# A helical minibinder against a Eucalyptus Bet v I family protein

A phenylalanine on one of the target's strands lay at the centre of this site, among nonpolar side chains from a nearby loop and helix. The target was a Bet v I/Major latex protein domain-containing protein from Eucalyptus, and its partner was an 85-residue minibinder. All structures and binding effects described here were computed, and none was measured by experiment.

Target sequence: MSGQVSYETEVKAGAAKVWGLYGTTKMALLAKEALPDTIIGLDILEGQGAVGTIIKITLAGGFSYKEKFTKVDHENRVKETEAIEGGFLNMGLSLYRLRLEVIGKDEESCMIKSTIEYEITNGASFDVSLVSVKLFADIAEVVKKQLTISASAN

Starting binder: PSPEELEAKKAADRPWLRAWLERNLGVLRFDGDEVKLYKKDPGTGDLTRLSDRYMAAVFAHVVIVYGVPPDVIEEVFAQEAAANR

The predicted pose of the binder on its target:
Amino acid sequence: MSGQVSYETEVKAGAAKVWGLYGTTKMALLAKEALPDTIIGLDILEGQGAVGTIIKITLAGGFSYKEKFTKVDHENRVKETEAIEGGFLNMGLSLYRLRLEVIGKDEESCMIKSTIEYEITNGASFDVSLVSVKLFADIAEVVKKQLTISASAN
Amino acid sequence: PSPEELEAKKAADRPWLRAWLERNLGVLRFDGDEVKLYKKDPGTGDLTRLSDRYMAAVFAHVVIVYGVPPDVIEEVFAQEAAANR
């Protein structure tokens, strides 16, 4: 059995600016810094943001997995990563793939689309309600604040 | 939030979390000296113990999706352990 869930939101910042975060390891580092109660560990194990980069992520409660960057398409602003160890792979999924897209709207706005694709191992039982885009929705809000914060008083 | 607002949220989230776990996953059961989550098969009523990894995924889920403070999770399990001793 396979499935997907997705989330999209508009950002009042140009696509290139947003892609500078999503198309590198900077998105993960920003997320760890801004959401420390949710993302309690983040380790870049291999690479510097190109295909083949491996990151270990630990979430609240100790849920932990490694992901590998499998696609970084700077021309189309698409990044894909796949879980390669731990996490849902230990719970009956054979595939857990994240796709992050930055889709230009005009010079000062774009859409961020986050898609999770998953496959359940034949014969495995898995509660698909555990697959949620909520973390990526929260990360998108962090990105909006980072890129659209106006200077405050003095 | 204020200390009063945080404590009120924790007080609301403790019974909510217990009910949510029972509604969505099954039952809390005493397994040796520890409380573990069991998933109940809706057709047969059979209980299958959830692994520690599955429990970690569930806890990450309720923190991320429902904003449950992480220490509420520990409190609910401590309450269940005390009730079974």
């Amino acid at each position: 059995m396979s499935g997907q869930v997705s989330y999209e939101t508009e950002v009042k910042a140009g696509a290139a600016k947003v892609w500078g975060l999503y198309g590198t390891t900077k998105m993960a580092l920003l997320a760890k810094e801004a959401l420390p109660d949710t993302i309690i560990g983040l380790d870049i194990l291999e690479g510097q943001g190109a295909v083949g980069t491996i990151i270990k992520i630990t979430l609240a409660g100790g849920f932990s997995y490694k992901e590998k960057f499998t696609k970084v398409d700077h021309e189309n602003r698409v990044k894909e990563t796949e879980a390669i160890e731990g996490g849902f792979l230990n719970m009956g999924l054979s595939l857990y793939r994240l796709r992050l897209e930055v889709i230009g709207k005009d010079e000062e706005s774009c859409m961020i689309k986050s898609t999770i694709e998953y496959e359940i191992t034949n014969g495995a039982s898995f509660d698909v309600s555990l697959v949620s885009v909520k973390l990526f929705a929260d990360i998108a809000e962090v990105v909006k604040k980072q890129l659209t914060i106006s200077a405050s008083a003095n | 939030p204020s200390p009063e607002e945080l404590e009120a949220k924790k007080a609301a989230d403790r019974p909510w979390l217990r009910a949510w776990l029972e509604r969505n996953l099954g039952v809390l059961r005493f397994d040796g000296d520890e409380v573990k989550l069991y998933k109940k098969d809706p057709g047969t009523g059979d209980l299958t113990r959830l692994s520690d990894r599955y429990m970690a995924a569930v806890f990450a889920h309720v923190v991320i999706v429902y904003g449950v403070p992480p220490d509420v999770i520990e409190e609910v399990f401590a309450q269940e352990a005390a009730a079974n001793r």

The binder met the target mainly through helix 2. Its Ala56 and Ala57 lay against that phenylalanine, target Phe63, while its Tyr54 reached target Met91 and Leu130. Farther along, binder Ile64 rested among target Thr38, Lys134 and Leu135. In each round, a variant was made from the working design, the best so far, and ranked against it.

## The surface around target Phe63 and Met91

Round 1 introduced Y54T+A57S, and the variant's predicted affinity was far lower than that of the starting design. Binder Tyr54 had touched target Met91 and Leu130, and binder Ala57 had touched target Phe63 and Met91. The variant could not be placed reliably on the target. Small hydroxyl-bearing side chains plausibly suited this greasy surface poorly, although the round could not apportion the loss between them.

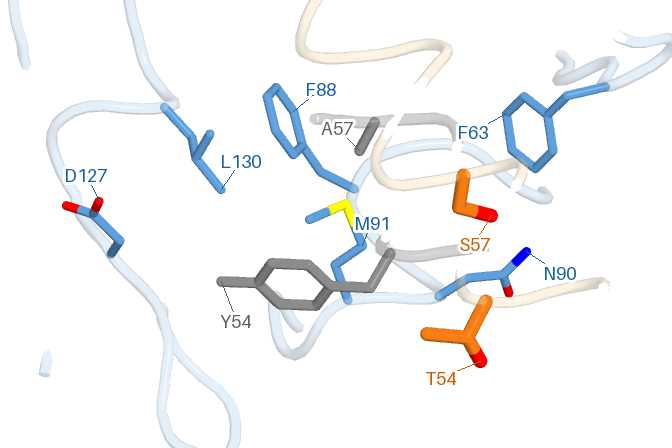
Y54T+A57S near target Phe63, Met91 and Leu130, with old side chains in gray, new ones in orange and target residues in blue. Each close-up shows one of several predicted models, with close polar atoms joined by dashes; the text goes by what most predictions agree on, which may be fewer bonds.

In round 2, Y54R+I64Y was predicted to disfavor complex formation strongly. No dependable binding geometry emerged. Arginine brought a charge to the position facing target Met91 and Leu130, while tyrosine required more room than isoleucine had occupied beside target Thr38, Lys134 and Leu135. Either change could have been responsible.

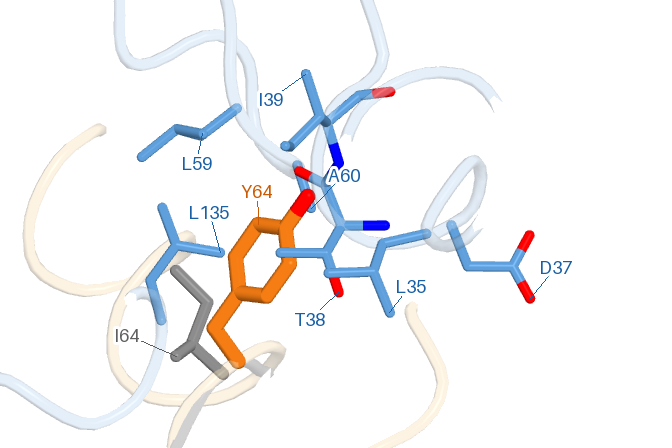
I64Y laid onto the earlier design's pose, near target Thr38, Leu59 and Leu135.

Computed affinity following Y54L, in round 3, turned out far lower. This single mutation was enough to leave the binder without a well-defined position on the target. Because leucine is itself nonpolar, hydrophobicity alone seemed insufficient beside target Met91 and Leu130. The reach, flat ring or hydroxyl of tyrosine probably mattered, a reading consistent with the threonine and arginine variants too.

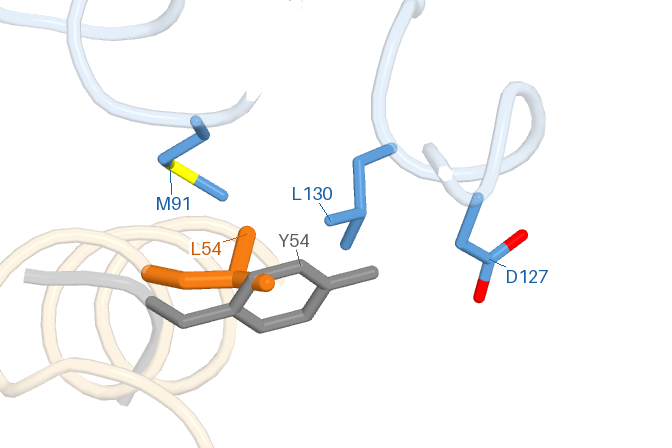
Y54L superimposed on the earlier pose, beside target Met91, Asp127 and Leu130.

Round 4 combined A57Y+A60M, and modelled affinity appeared far below that of the working design. Binder Ala57 had lain against target Phe63 and Met91, and binder Ala60 against target Leu59. The variant gave no trustworthy arrangement from which to read new contacts. Alanines let a helix approach a surface closely, so the larger side chains may have held it away. The starting sequence remained the working design.

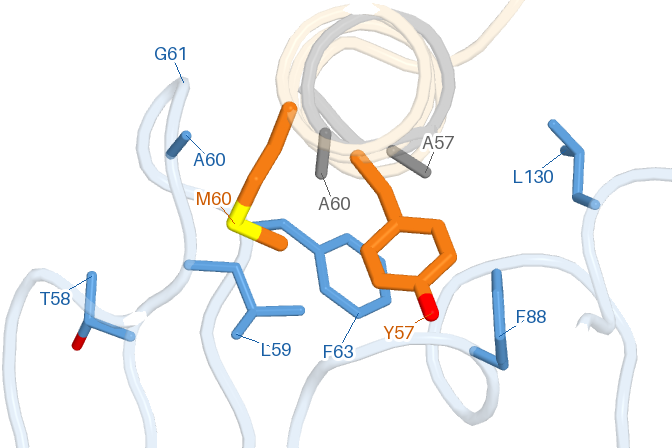
A57Y+A60M laid onto the earlier pose, among target Leu59, Phe63, Phe88 and Leu130.

## The borders of the site

In round 5, R53E likely favored complex formation, according to the prediction. Binder Arg53 had leaned on target Asn90. Glutamate kept that contact, reached target Met91 and formed a hydrogen bond to the backbone of target Gly87. A carboxylate can accept a hydrogen bond from an exposed loop amide, as an arginine side chain cannot, which may explain the gain. R53E was carried forward.

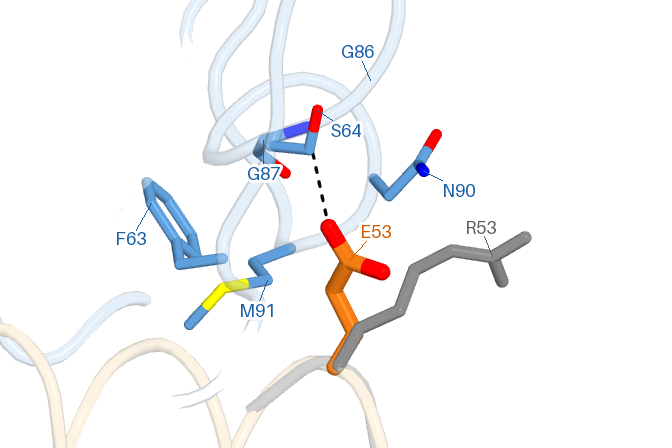
R53E beside target Gly87, Asn90 and Met91.

Predicted affinity after I64N, in round 6, came out far lower. Like isoleucine, asparagine touched target Thr38, Lys134 and Leu135. It also made hydrogen bonds, one through its own backbone to Lys134 and another to the backbone of Leu135. Burying an amide means stripping away its water, and these bonds apparently did not repay that cost or replace the nonpolar bulk of isoleucine. Binder Ile64 stayed.

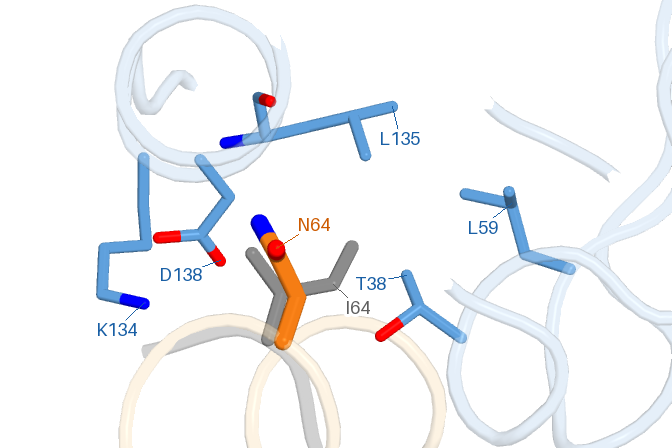
I64N among target Thr38, Lys134 and Leu135.

The F59K variant of round 7 showed a far higher computed affinity than the working design. Binder Phe59 had only grazed target Ala60, whereas lysine lay against target Gly61 in the same loop. A flexible, charged side chain may have suited this rim better than a ring with little to cover. No salt bridge appeared, however, and the modest change in contacts did not explain the size of the gain. F59K joined the working design.

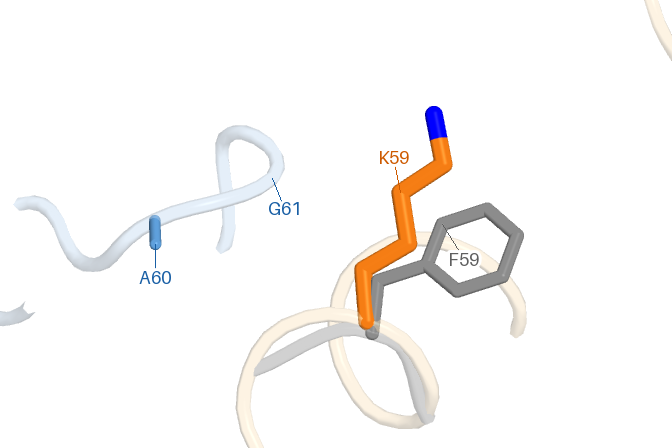
F59K next to target Ala60 and Gly61.

## The binder's tail and the middle of helix 2

R85N, in round 8, was predicted to leave complex formation essentially unaffected. Neither arginine nor asparagine at the binder's C terminus made a lasting contact with the target. Elsewhere, binder Ala56 picked up a contact with target Gly62, without evident benefit. The mutation was not kept.

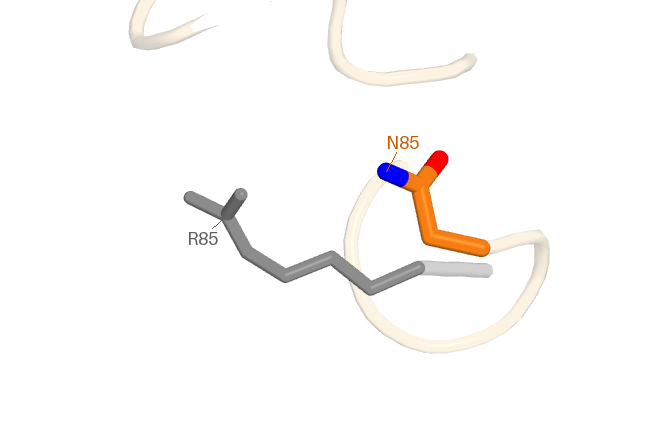
R85N, with no target residue near enough to be drawn.

Modelled affinity following H61F, in round 9, turned out about the same. Both histidine and phenylalanine rested on target Leu130, suggesting that either ring could serve there. The hydrogen bond from binder Glu53 to target Gly87 disappeared, so small opposing effects could not be excluded. The working design retained His61.

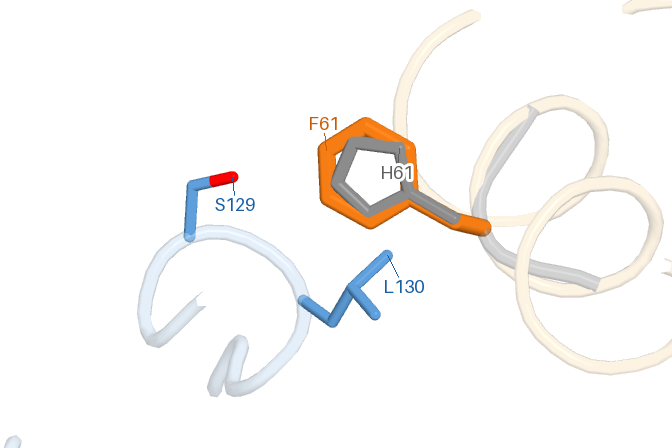
H61F beside target Ser129 and Leu130.

Round 10 brought A60L, whose predicted affinity was lower than that of the working design. Binder Ala60 had touched only target Leu59, while leucine also reached target Ala60 and Phe63. Meanwhile binder Glu53 made a contact with target Met91 that the working design by then lacked, but lost its hydrogen bond to target Gly87. The extra bulk may have shifted the helix, as was also suspected for the variant containing methionine here. Alanine was retained.

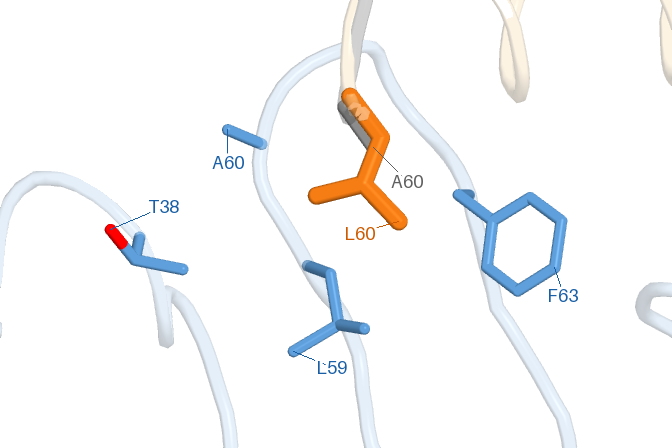
A60L near target Thr38, Leu59, Ala60 and Phe63.

## The target's loop and strand from Ala60 to Phe63

In round 11, A56Q+P70I was computed to favor complex formation. Binder Gln56 kept the contact that alanine had made with target Phe63 and extended to target Gly62. On binder helix 3, Pro70 had touched target Asp37 and Ala60, whereas Ile70 touched target Ala60 and Gly61. Binder Glu53 also gained a contact with target Phe63. Glycines leave the backbone accessible, and the longer side chains may have covered this stretch more fully. Neither mutation was tested alone, and both were carried forward.

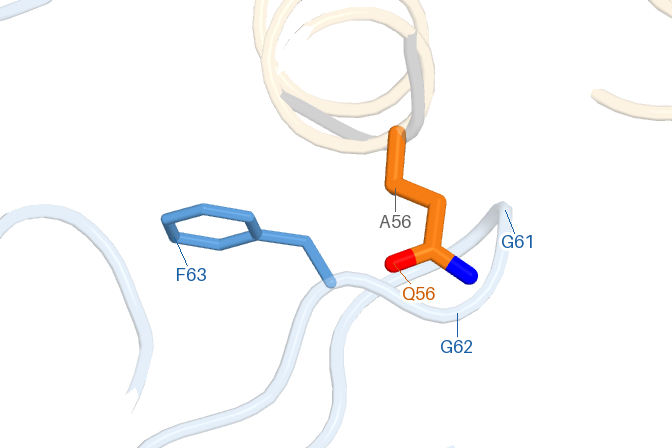
A56Q alongside target Gly61, Gly62 and Phe63.

Predicted affinity following A57I, in round 12, turned out lower. Isoleucine preserved the contacts of alanine with target Phe63 and Met91 and added target Phe88. Its branched side chain probably fitted this close approach less well, and isoleucine also supports a helix less readily than alanine. The earlier serine and tyrosine variants were compatible with a preference for a small nonpolar residue, though each carried a second mutation. Binder Ala57 stayed.

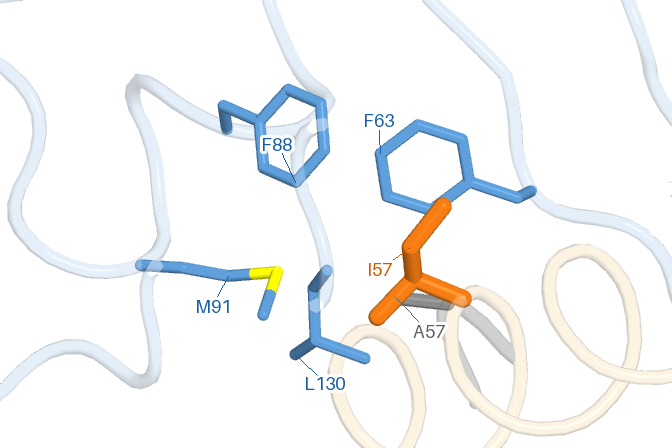
A57I among target Phe63, Phe88, Met91 and Leu130.

In round 13, the K59Y variant seemed to bind more weakly in the model than the working design did. Tyrosine touched target Gly61 as lysine had, but binder Ile70 lost its contact with target Ala60. Both aromatic residues tried at binder position 59 thus ranked below lysine. Touching Gly61 was evidently not sufficient, and a rigid ring may have interfered with neighboring packing. Lysine was kept.

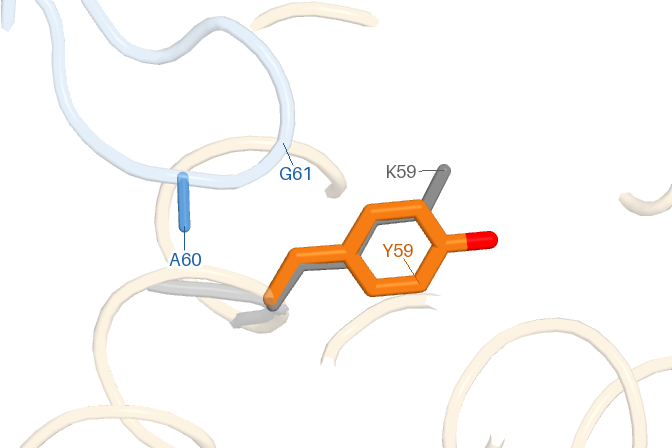
K59Y next to target Ala60 and Gly61.

Q56M, in round 14, likely left complex formation unaffected, as far as the prediction could tell. Methionine maintained the contacts of glutamine with target Gly62 and Phe63 and added target Gly61. The two side chains are similar in length, so the amide of glutamine appeared dispensable. The working design kept Gln56.

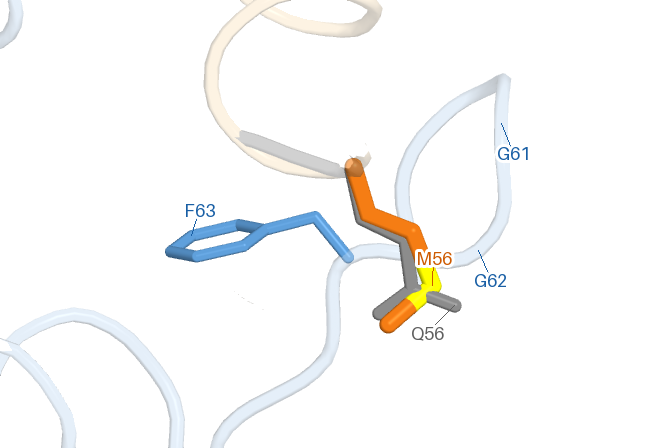
Q56M alongside target Gly61, Gly62 and Phe63.

## The neighbors of binder Ile64

Computed affinity after V65D, in round 15, was essentially unchanged. Binder Val65 had merely brushed target Ser132 and Lys134, while aspartate formed a hydrogen bond to Ser132. At such a peripheral position, the bond may have been worth little more than the bonds to water that it replaced. The mutation was not adopted.

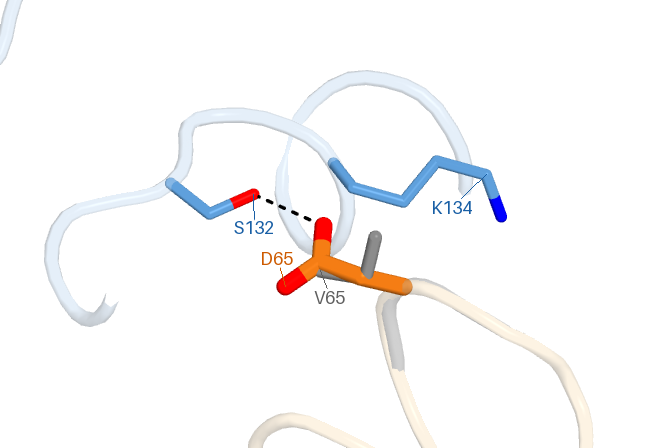
V65D near target Ser132 and Lys134.

Round 16 introduced V63K, and the variant's predicted affinity roughly matched that of the working design. Binder Val63 had rested on target Ala60. Lysine held that contact, reached target Asp37 and formed a hydrogen bond to target Thr38. The cost of ordering and partly desolvating a long, charged side chain may have offset these additions. Valine remained.

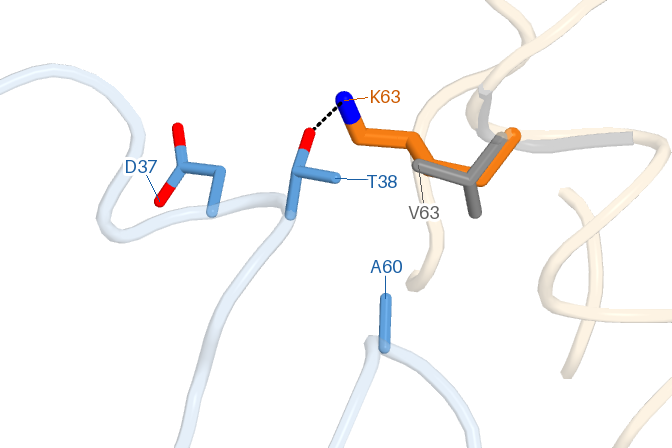
V63K beside target Asp37, Thr38 and Ala60.

## The interface as a whole

The best design of the series carried R53E+A56Q+F59K+P70I. It ranked far above the start in predicted binding, and its interface was modelled with confidence.

Final binder: PSPEELEAKKAADRPWLRAWLERNLGVLRFDGDEVKLYKKDPGTGDLTRLSDEYMQAVKAHVVIVYGVPIDVIEEVFAQEAAANR

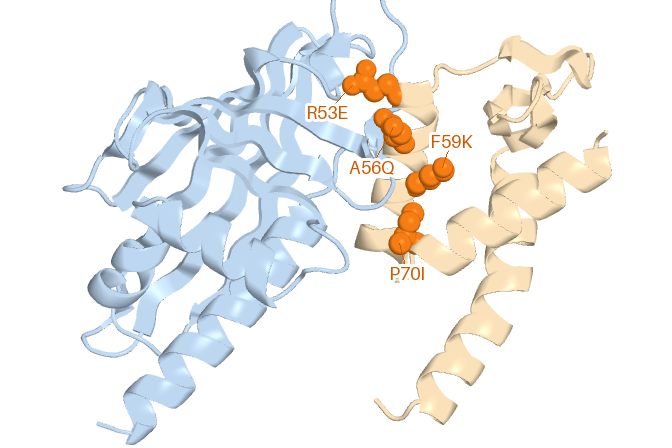
The whole final complex, with the target in pale blue, the binder in pale orange and the side chains that differ from the start as orange spheres.

The predictions favored a closely fitting, largely nonpolar face on binder helix 2. That meant tyrosine at position 54 against target Met91, and isoleucine at 64 among target Thr38, Lys134 and Leu135. Between them, alanine was preferred at binder position 57, over target Phe63 and Met91, and at 60, over target Leu59. Either histidine or phenylalanine served at binder position 61, against target Leu130.

Around this core, the predictions favored glutamate at binder position 53, hydrogen-bonded in the final model to target Asn90 and the backbone of Gly87, and lysine at 59 beside target Gly61. Binder Gln56 and Ile70 were favored as a pair along the target's stretch from Ala60 to Phe63, with methionine an equal alternative at 56. New hydrogen bonds from binder positions 63 and 65 brought no predicted advantage.

The binder changes to avoid, on these predictions, were removing the ring at 54, enlarging the alanines at 57 and 60, placing an aromatic residue at 59, and putting a polar residue such as asparagine at 64. Several of these added contacts and still ranked lower, so the fit and chemistry of a side chain appeared to matter more than how much of the target it touched.